# Mutating a nanobody against acyl carrier protein

Bacterial acyl carrier protein is a small, acidic protein that carries growing acyl chains during fatty acid synthesis. The site considered here spanned helices and adjoining loops, where acidic side chains lay beside exposed hydrophobic ones.

Target sequence: MSNVVSTEILEKVKTIVSGHLGKPVEEIKQESSITGDLGADSLDIVELIMALEQEFHCEIPDEAAETLKTIQDVVLYVQNKVPAATSEKTAH

Starting nanobody (VHH): EVQLVESGGGVVQPGGSLRLSCAASGFTLGNYRNYWYRQAAGIERELIASIRTDGYTFYVDSVKGRFTISRDNSENTMYLQMNSLRAEDTGLYYCAAYEKGGGGGKGLRAMDYWGQGTLVTVSS

Co-folded model of the target and the binder:
């Protein structure tokens, strides 16, 4: 039941992917295949994983990284590792 | 003949600065994604910075804010400005070039060209 994609994390992931793959953000969808639709090769994936780990302050071991096929997969993995529910999103 | 040649390594005190150069011949560096890697003794070669053909840059956290990668296409040369150097920055620094879709390998073995390395030693 925690499969709802965080909009904040989704937008951050899209921005990172856009910069690293040279794709416009608007071409990147939740269902986009990182290798198939977005054209990432194995070197792109290594760099993307490093950038994601740095942005979200999380670890993405090789075994987990191999299961992340789409943008949605990445977002769901990251949001389960980031304590976003404990962050103050609004003071009011 | 195709070559990448690093230069600018040397011995420097902690807190010091060095500027590394990576000069390419036999191909146009700006048509490739360019990388700096470093290798400390007993450790695998690690990525530290990259620059894409469109100028997008990436840095690992350990060097972010201290190192700056750049490319001068008119001189066919890439640079790494290293500031606030620390002992852990000691190592052999390699430049590399990668053309997406041009090589046949996977991962780090997909690099089209590697330099021979230039040594940076940070010691008091």
């Amino acid at each position: 039941m925690s499969n709802v994609v965080s909009t904040e994390i989704l937008e951050k992931v899209k921005t990172i992917v856009s910069g690293h793959l040279g794709k416009p953000v608007e071409e990147i969808k939740q269902e986009s295949s990182i290798t198939g639709d977005l054209g990432a090769d194995s070197l792109d994936i290594v760099e993307l994983i490093m950038a994601l780990e740095q942005e979200f302050h999380c670890e993405i071991p090789d075994e987990a990284a191999e299961t992340l096929k789409t943008i949605q997969d990445v977002v769901l993995y990251v949001q389960n590792k980031v304590p976003a529910a404990t962050s103050e999103k609004t003071a009011h | 003949e195709v070559q990448l040649v690093e230069s600018g390594g040397g011995v420097v005190q902690p807190g010091g600065s060095l500027r590394l150069s990576c000069a390419a011949s036999g191909f146009t560096l700006g048509n490739y994604r360019n990388y700096w890697y470093r290798q400390a003794a007993g450790i695998e070669r690690e990525l530290i910075a990259s620059i894409r053909t469109d100028g997008y840059t990436f840095y690992v956290d350990s060097v972010k804010g201290r190192f700056t990668i750049s490319r001068d296409n008119s001189e066919n040369t890439m640079y790494l400005q290293m500031n606030s150097l620390r002992a852990e920055d000691t190592g052999l620094y390699y430049c590399a070039a990668y053309e997406k879709g041009g090589g046949g390998g996977k991962g780090l073995r997909a690099m089209d060209y590697w330099g021979q390395g230039t040594l940076v030693t940070v010691s008091s």

All structures and binding outcomes were computational estimates, and none was measured. Numbering is sequential along each chain and follows no antibody scheme.

The target offered charge at D41, D44 and E47, nonpolar surface at L43, M50 and A51, and a packing spot at G19 and H20. Each mutant was made from, and compared with, the working design, meaning the best one so far.

Mutant 1. Y35R, in CDR1, made the nanobody less likely to bind, by the model. The tyrosine had rested against target L43 and hydrogen-bonded to E47. Arginine might have paired with that glutamate, but no reliable pose emerged, suggesting that charge could not replace the ring's fit.

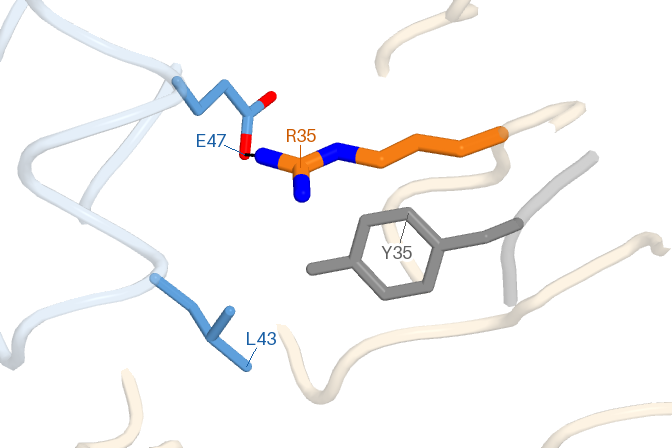
Y35R near target L43 and E47, with the old side chain gray, the new one orange and target residues blue. Here and below, any dashes link polar atoms that lie close in one sampled model; the text goes by what most predictions agree on, which may be fewer bonds.

Mutant 2. K100S, in CDR3, was far inferior by the score. The lysine had formed a salt bridge with target D44 and a hydrogen bond to the backbone of G39. The mutant could not be placed with confidence; short, neutral serine presumably replaced neither link.

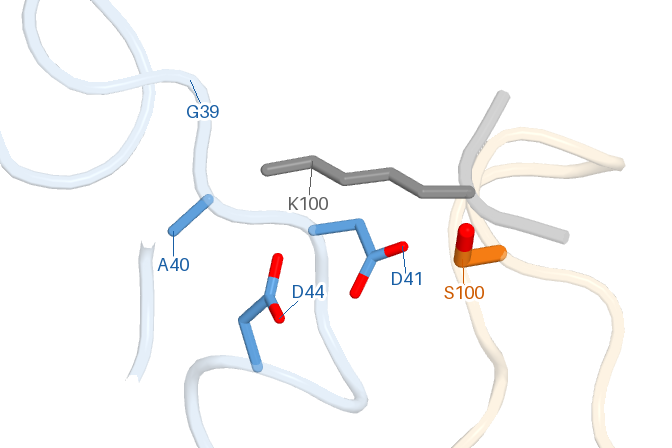
K100S beside target G39, A40, D41 and D44.

Mutant 3. With Y35W in CDR1 and Y59P in CDR2, the model rated binding far less likely. Y35 had engaged target L43 and E47, while the backbone of Y59 had hydrogen-bonded to target Q54. The new pose was uncertain, and either tryptophan's bulk or proline's constrained backbone could have been responsible.

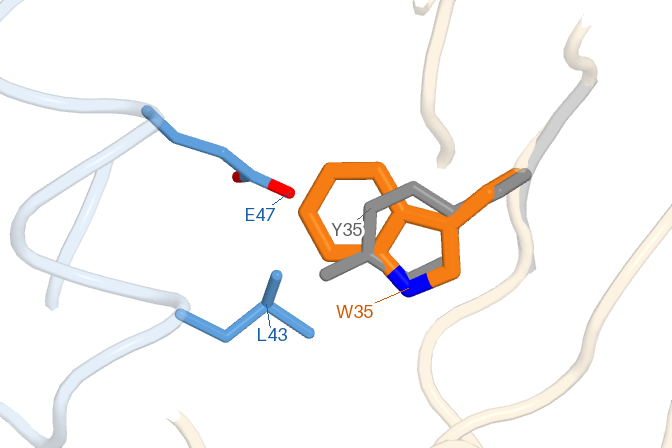
Y35W, laid onto the earlier pose, near target L43 and E47.

Mutant 4. The CDR3 mutation Y98W scored as far inferior. Tyrosine had hydrogen-bonded to target D41 while leaning on L43. Tryptophan is larger and lacks the hydroxyl, which may explain why no convincing complex was predicted.

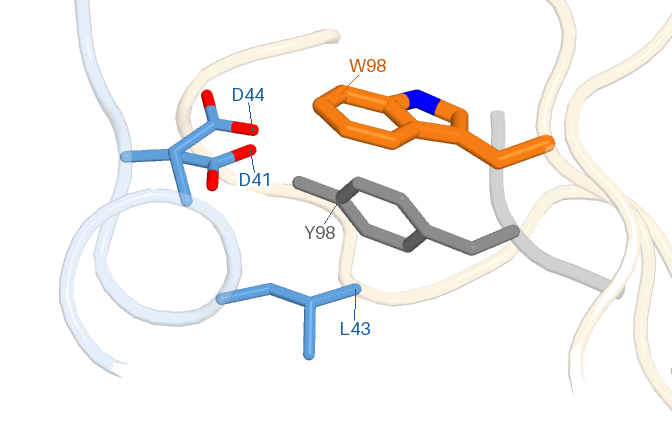
Y98W beside target D41, L43 and D44.

Mutant 5. Pairing Y56F in CDR2 with R109L in CDR3 made binding more likely, by the model. Position 56 gave up a hydrogen bond to target H20 but still packed against G19 and H20, so the ring appeared sufficient. Position 109 had no lasting target contact before or after, and the backbone of binder G105 gained a hydrogen bond to target S42. The two mutations' effects could not be separated, and both entered the working design.

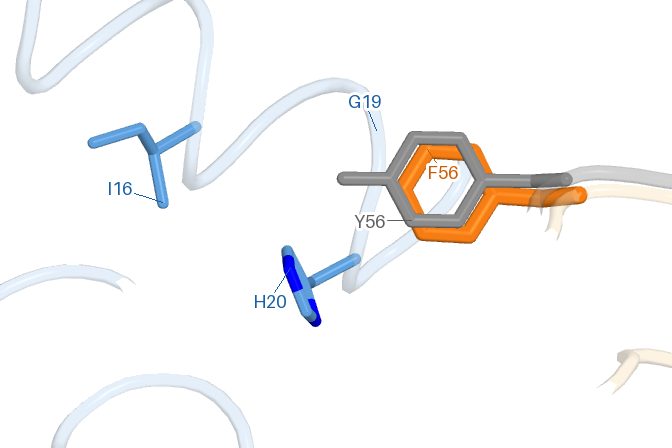
Y56F near target I16, G19 and H20.

Mutant 6. S50R and F56Q, both in CDR2, gave a far inferior score. S50 had only grazed target E47, whereas F56 had covered target G19 and H20. No dependable pose remained. Arginine may have crowded the interface, or glutamine may have been a poor substitute for a flat ring.

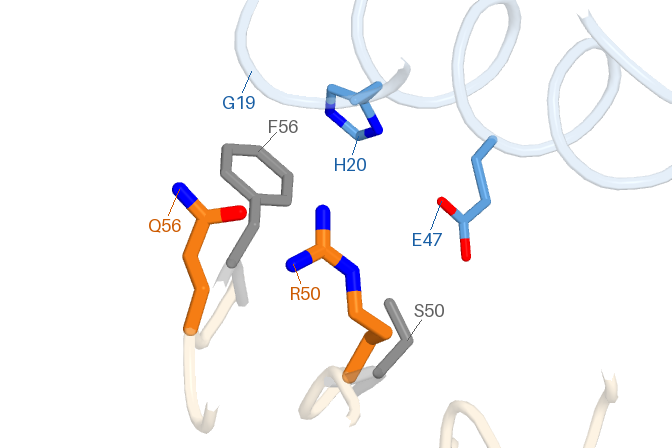
F56Q and S50R with target G19, H20 and E47.

Mutant 7. The CDR2 pair D54Q and F56S left the nanobody far less likely to bind, by the model. D54 had merely brushed target G22, while serine removed the ring that lay on target G19 and H20. Lost packing was a plausible cause, though the pose was unresolved and neither mutation was tested alone.

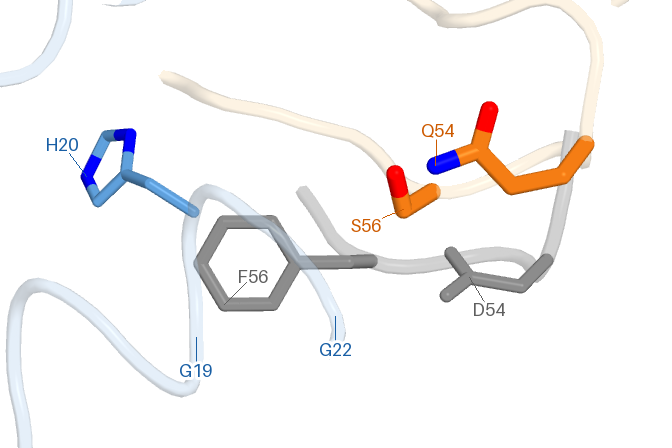
F56S and D54Q with target G19, H20 and G22.

Mutant 8. G107Y, in CDR3, was inferior by the score. Glycine had made marginal contact with target L43, and tyrosine found no steady partner, although binder R33 gained a salt bridge to target E47. These contacts did not explain the decline; perhaps the loop needed glycine's flexibility.

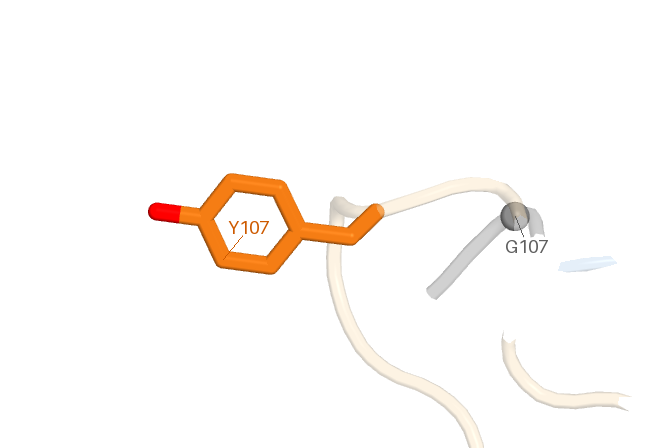
G107Y, with the old binder laid onto the new pose and no target residue close enough to draw.

Mutant 9. Combining Y35R in CDR1 with M111F in CDR3 made predicted binding far less likely. Both original residues had packed against target L43, and Y35 had also bonded to target E47. The model found no reliable arrangement, possibly because two supports around the same leucine changed at once.

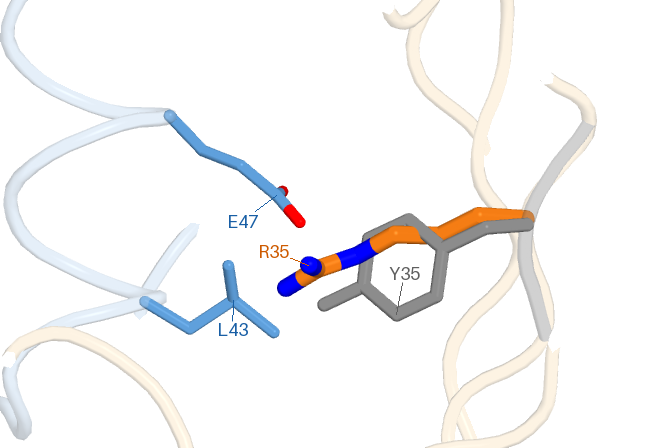
Y35R, laid onto the earlier pose, beside target L43 and E47.

Mutant 10. R52H together with F56Y, both in CDR2, proved superior by the score. Histidine kept arginine's packing on target H20 and its hydrogen bond to that residue's backbone, lost contact with L21, and added a hydrogen bond to E47. Its compact ring seemed suited to linking those two target residues. Y56 still lay against target G19 and H20, while binder F58 lost its contact with H20. Both mutations were carried forward, their separate contributions unresolved by this comparison.

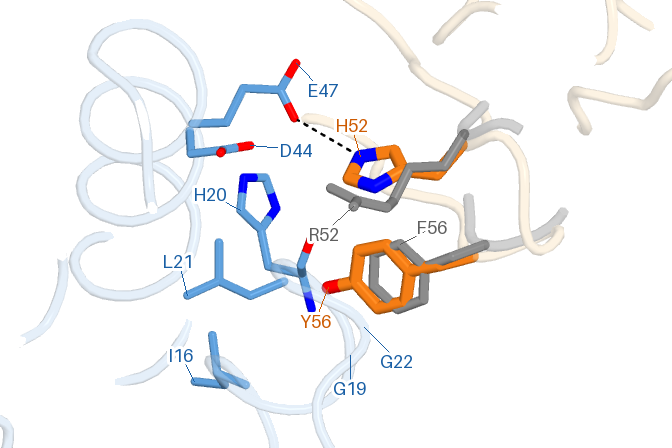
R52H and F56Y among target residues including G19, H20, L21, D44 and E47.

Mutant 11. By the model, R33S in CDR1 plus Y56R in CDR2 was far less likely to bind. R33 had formed a salt bridge with target D44, and Y56 had supplied the ring over target G19 and H20. Losing either could account for the lack of a trustworthy pose.

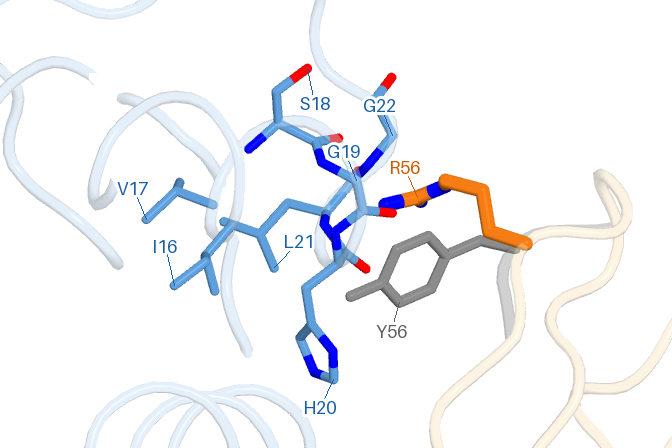
Y56R, laid onto the earlier pose, near target I16 through G22.

Mutant 12. E99L, in CDR3, left the score essentially unchanged. Neither side chain held a steady target contact, although binder F58 regained its packing on target H20. Removing a negative charge here apparently offered little, even against an acidic target, and the mutation was not kept.

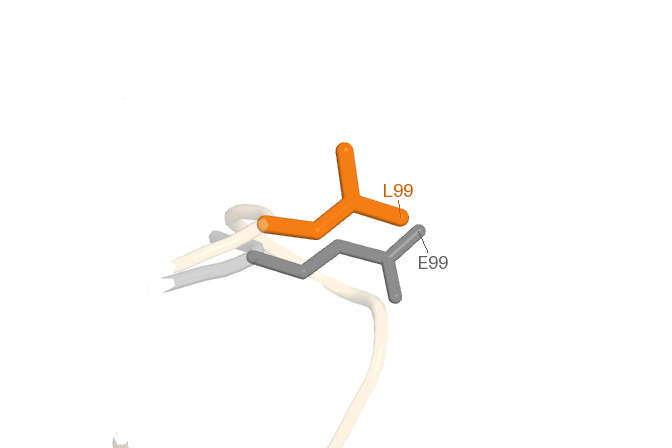
E99L, with no target residue close enough to draw.

Mutant 13. Y35V, in CDR1, lowered the modelled likelihood of binding. Valine scarcely reached target L43 and could not hydrogen-bond to E47. New contacts elsewhere, binder R33 against target L43 and a salt bridge from binder K100 to target D41, did not compensate. Position 35 seemed to need tyrosine's combination of reach, ring and hydroxyl.

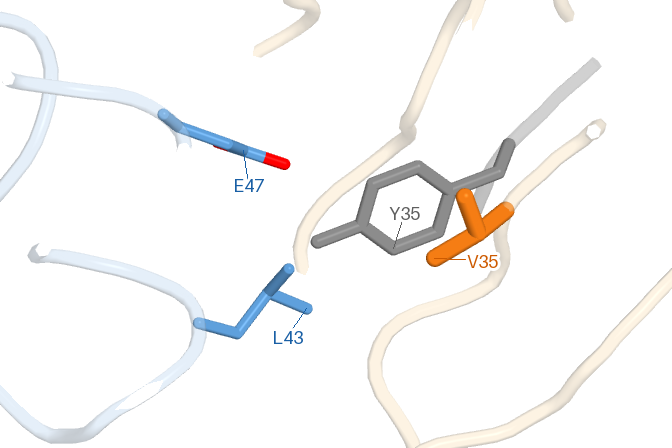
Y35V beside target L43 and E47.

Mutant 14. The score for F58L, in CDR2, was far inferior. Phenylalanine had spread across target M50, A51 and Q54. With leucine the pose became uncertain, suggesting that this helical surface called for a broad ring as well as hydrophobicity.

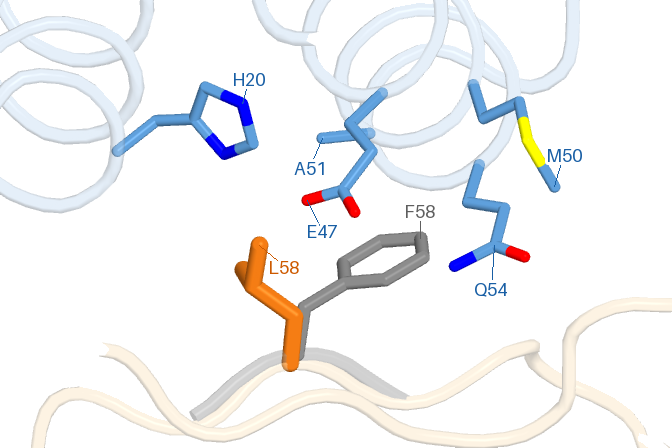
F58L, laid onto the earlier pose, with target H20, E47, M50, A51 and Q54.

Mutant 15. Y56F, this time alone in CDR2, made the nanobody more likely to bind, by the model. Both rings packed against target G19 and H20, so the contacts did not explain the gain. Tyrosine's hydroxyl had no target hydrogen bond in this background, and removing it may have eased the cost of shedding water. This mutant became the working design.

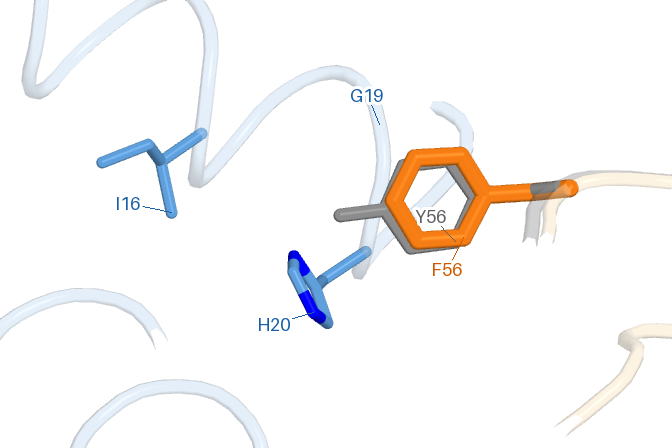
Y56F beside target I16, G19 and H20.

Mutant 16. Y98N with G101R, both in CDR3, was far inferior by the score. Asparagine still touched target L43 but lost tyrosine's packing and hydrogen bond with D41. The backbone of G101 had also bonded to target D41, whereas arginine made no stable contact. Binder Y35 lost its bond to target E47 as well, so the disruption seemed to spread beyond the loop.

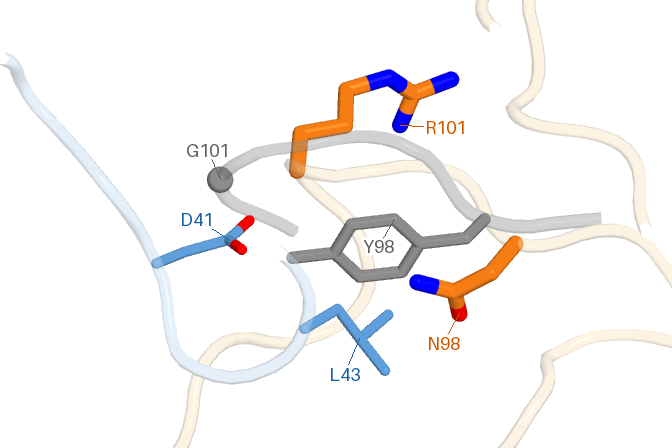
Y98N and G101R near target D41 and L43.

The best design overall was mutant 15, carrying R52H, Y56F and R109L. It was far superior to the start by the score, and its interface was confidently predicted. It differed from mutant 5 only by R52H, which supported a benefit from the histidine itself; R109L was never isolated.

Final sequence: EVQLVESGGGVVQPGGSLRLSCAASGFTLGNYRNYWYRQAAGIERELIASIHTDGFTFYVDSVKGRFTISRDNSENTMYLQMNSLRAEDTGLYYCAAYEKGGGGGKGLLAMDYWGQGTLVTVSS

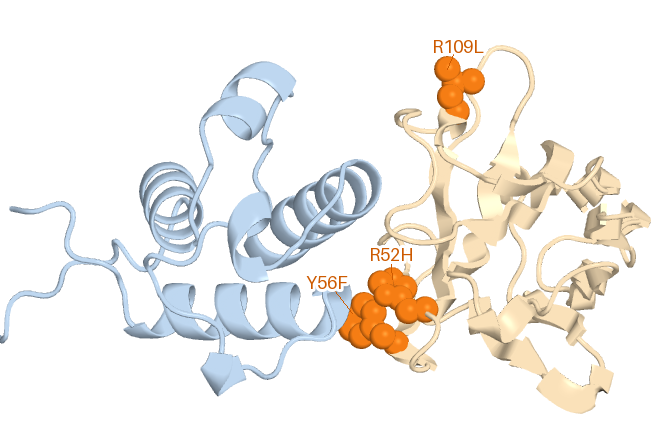
The final complex, with the target pale blue, the binder pale orange and side chains that differ from the start as orange spheres.

Against this target, the predictions favored polar partners for the acidic residues: positive R33 and K100 for target D44, tyrosine at 98 and the backbone of G101 for target D41, and hydrogen bonds from Y35, S50 and H52 for target E47. They also favored phenylalanine at 56 over target G19 and H20, and at 58 across target M50, A51 and Q54. Binder Y98, A110 and M111 surrounded target L43, framework L47 met target M50, and backbone hydrogen bonds joined binder Y59 and D61 to target Q54.

The predictions disfavored swapping the rings at 35, 58 and 98 for the smaller, bulkier or charged residues tried, removing the lysine at 100, and putting tyrosine in place of G107. Every mutant without a ring at 56 also fared poorly, though each carried a second mutation. No mutant that introduced an arginine improved the score, suggesting that this acidic target rewarded positive charge only where it fitted.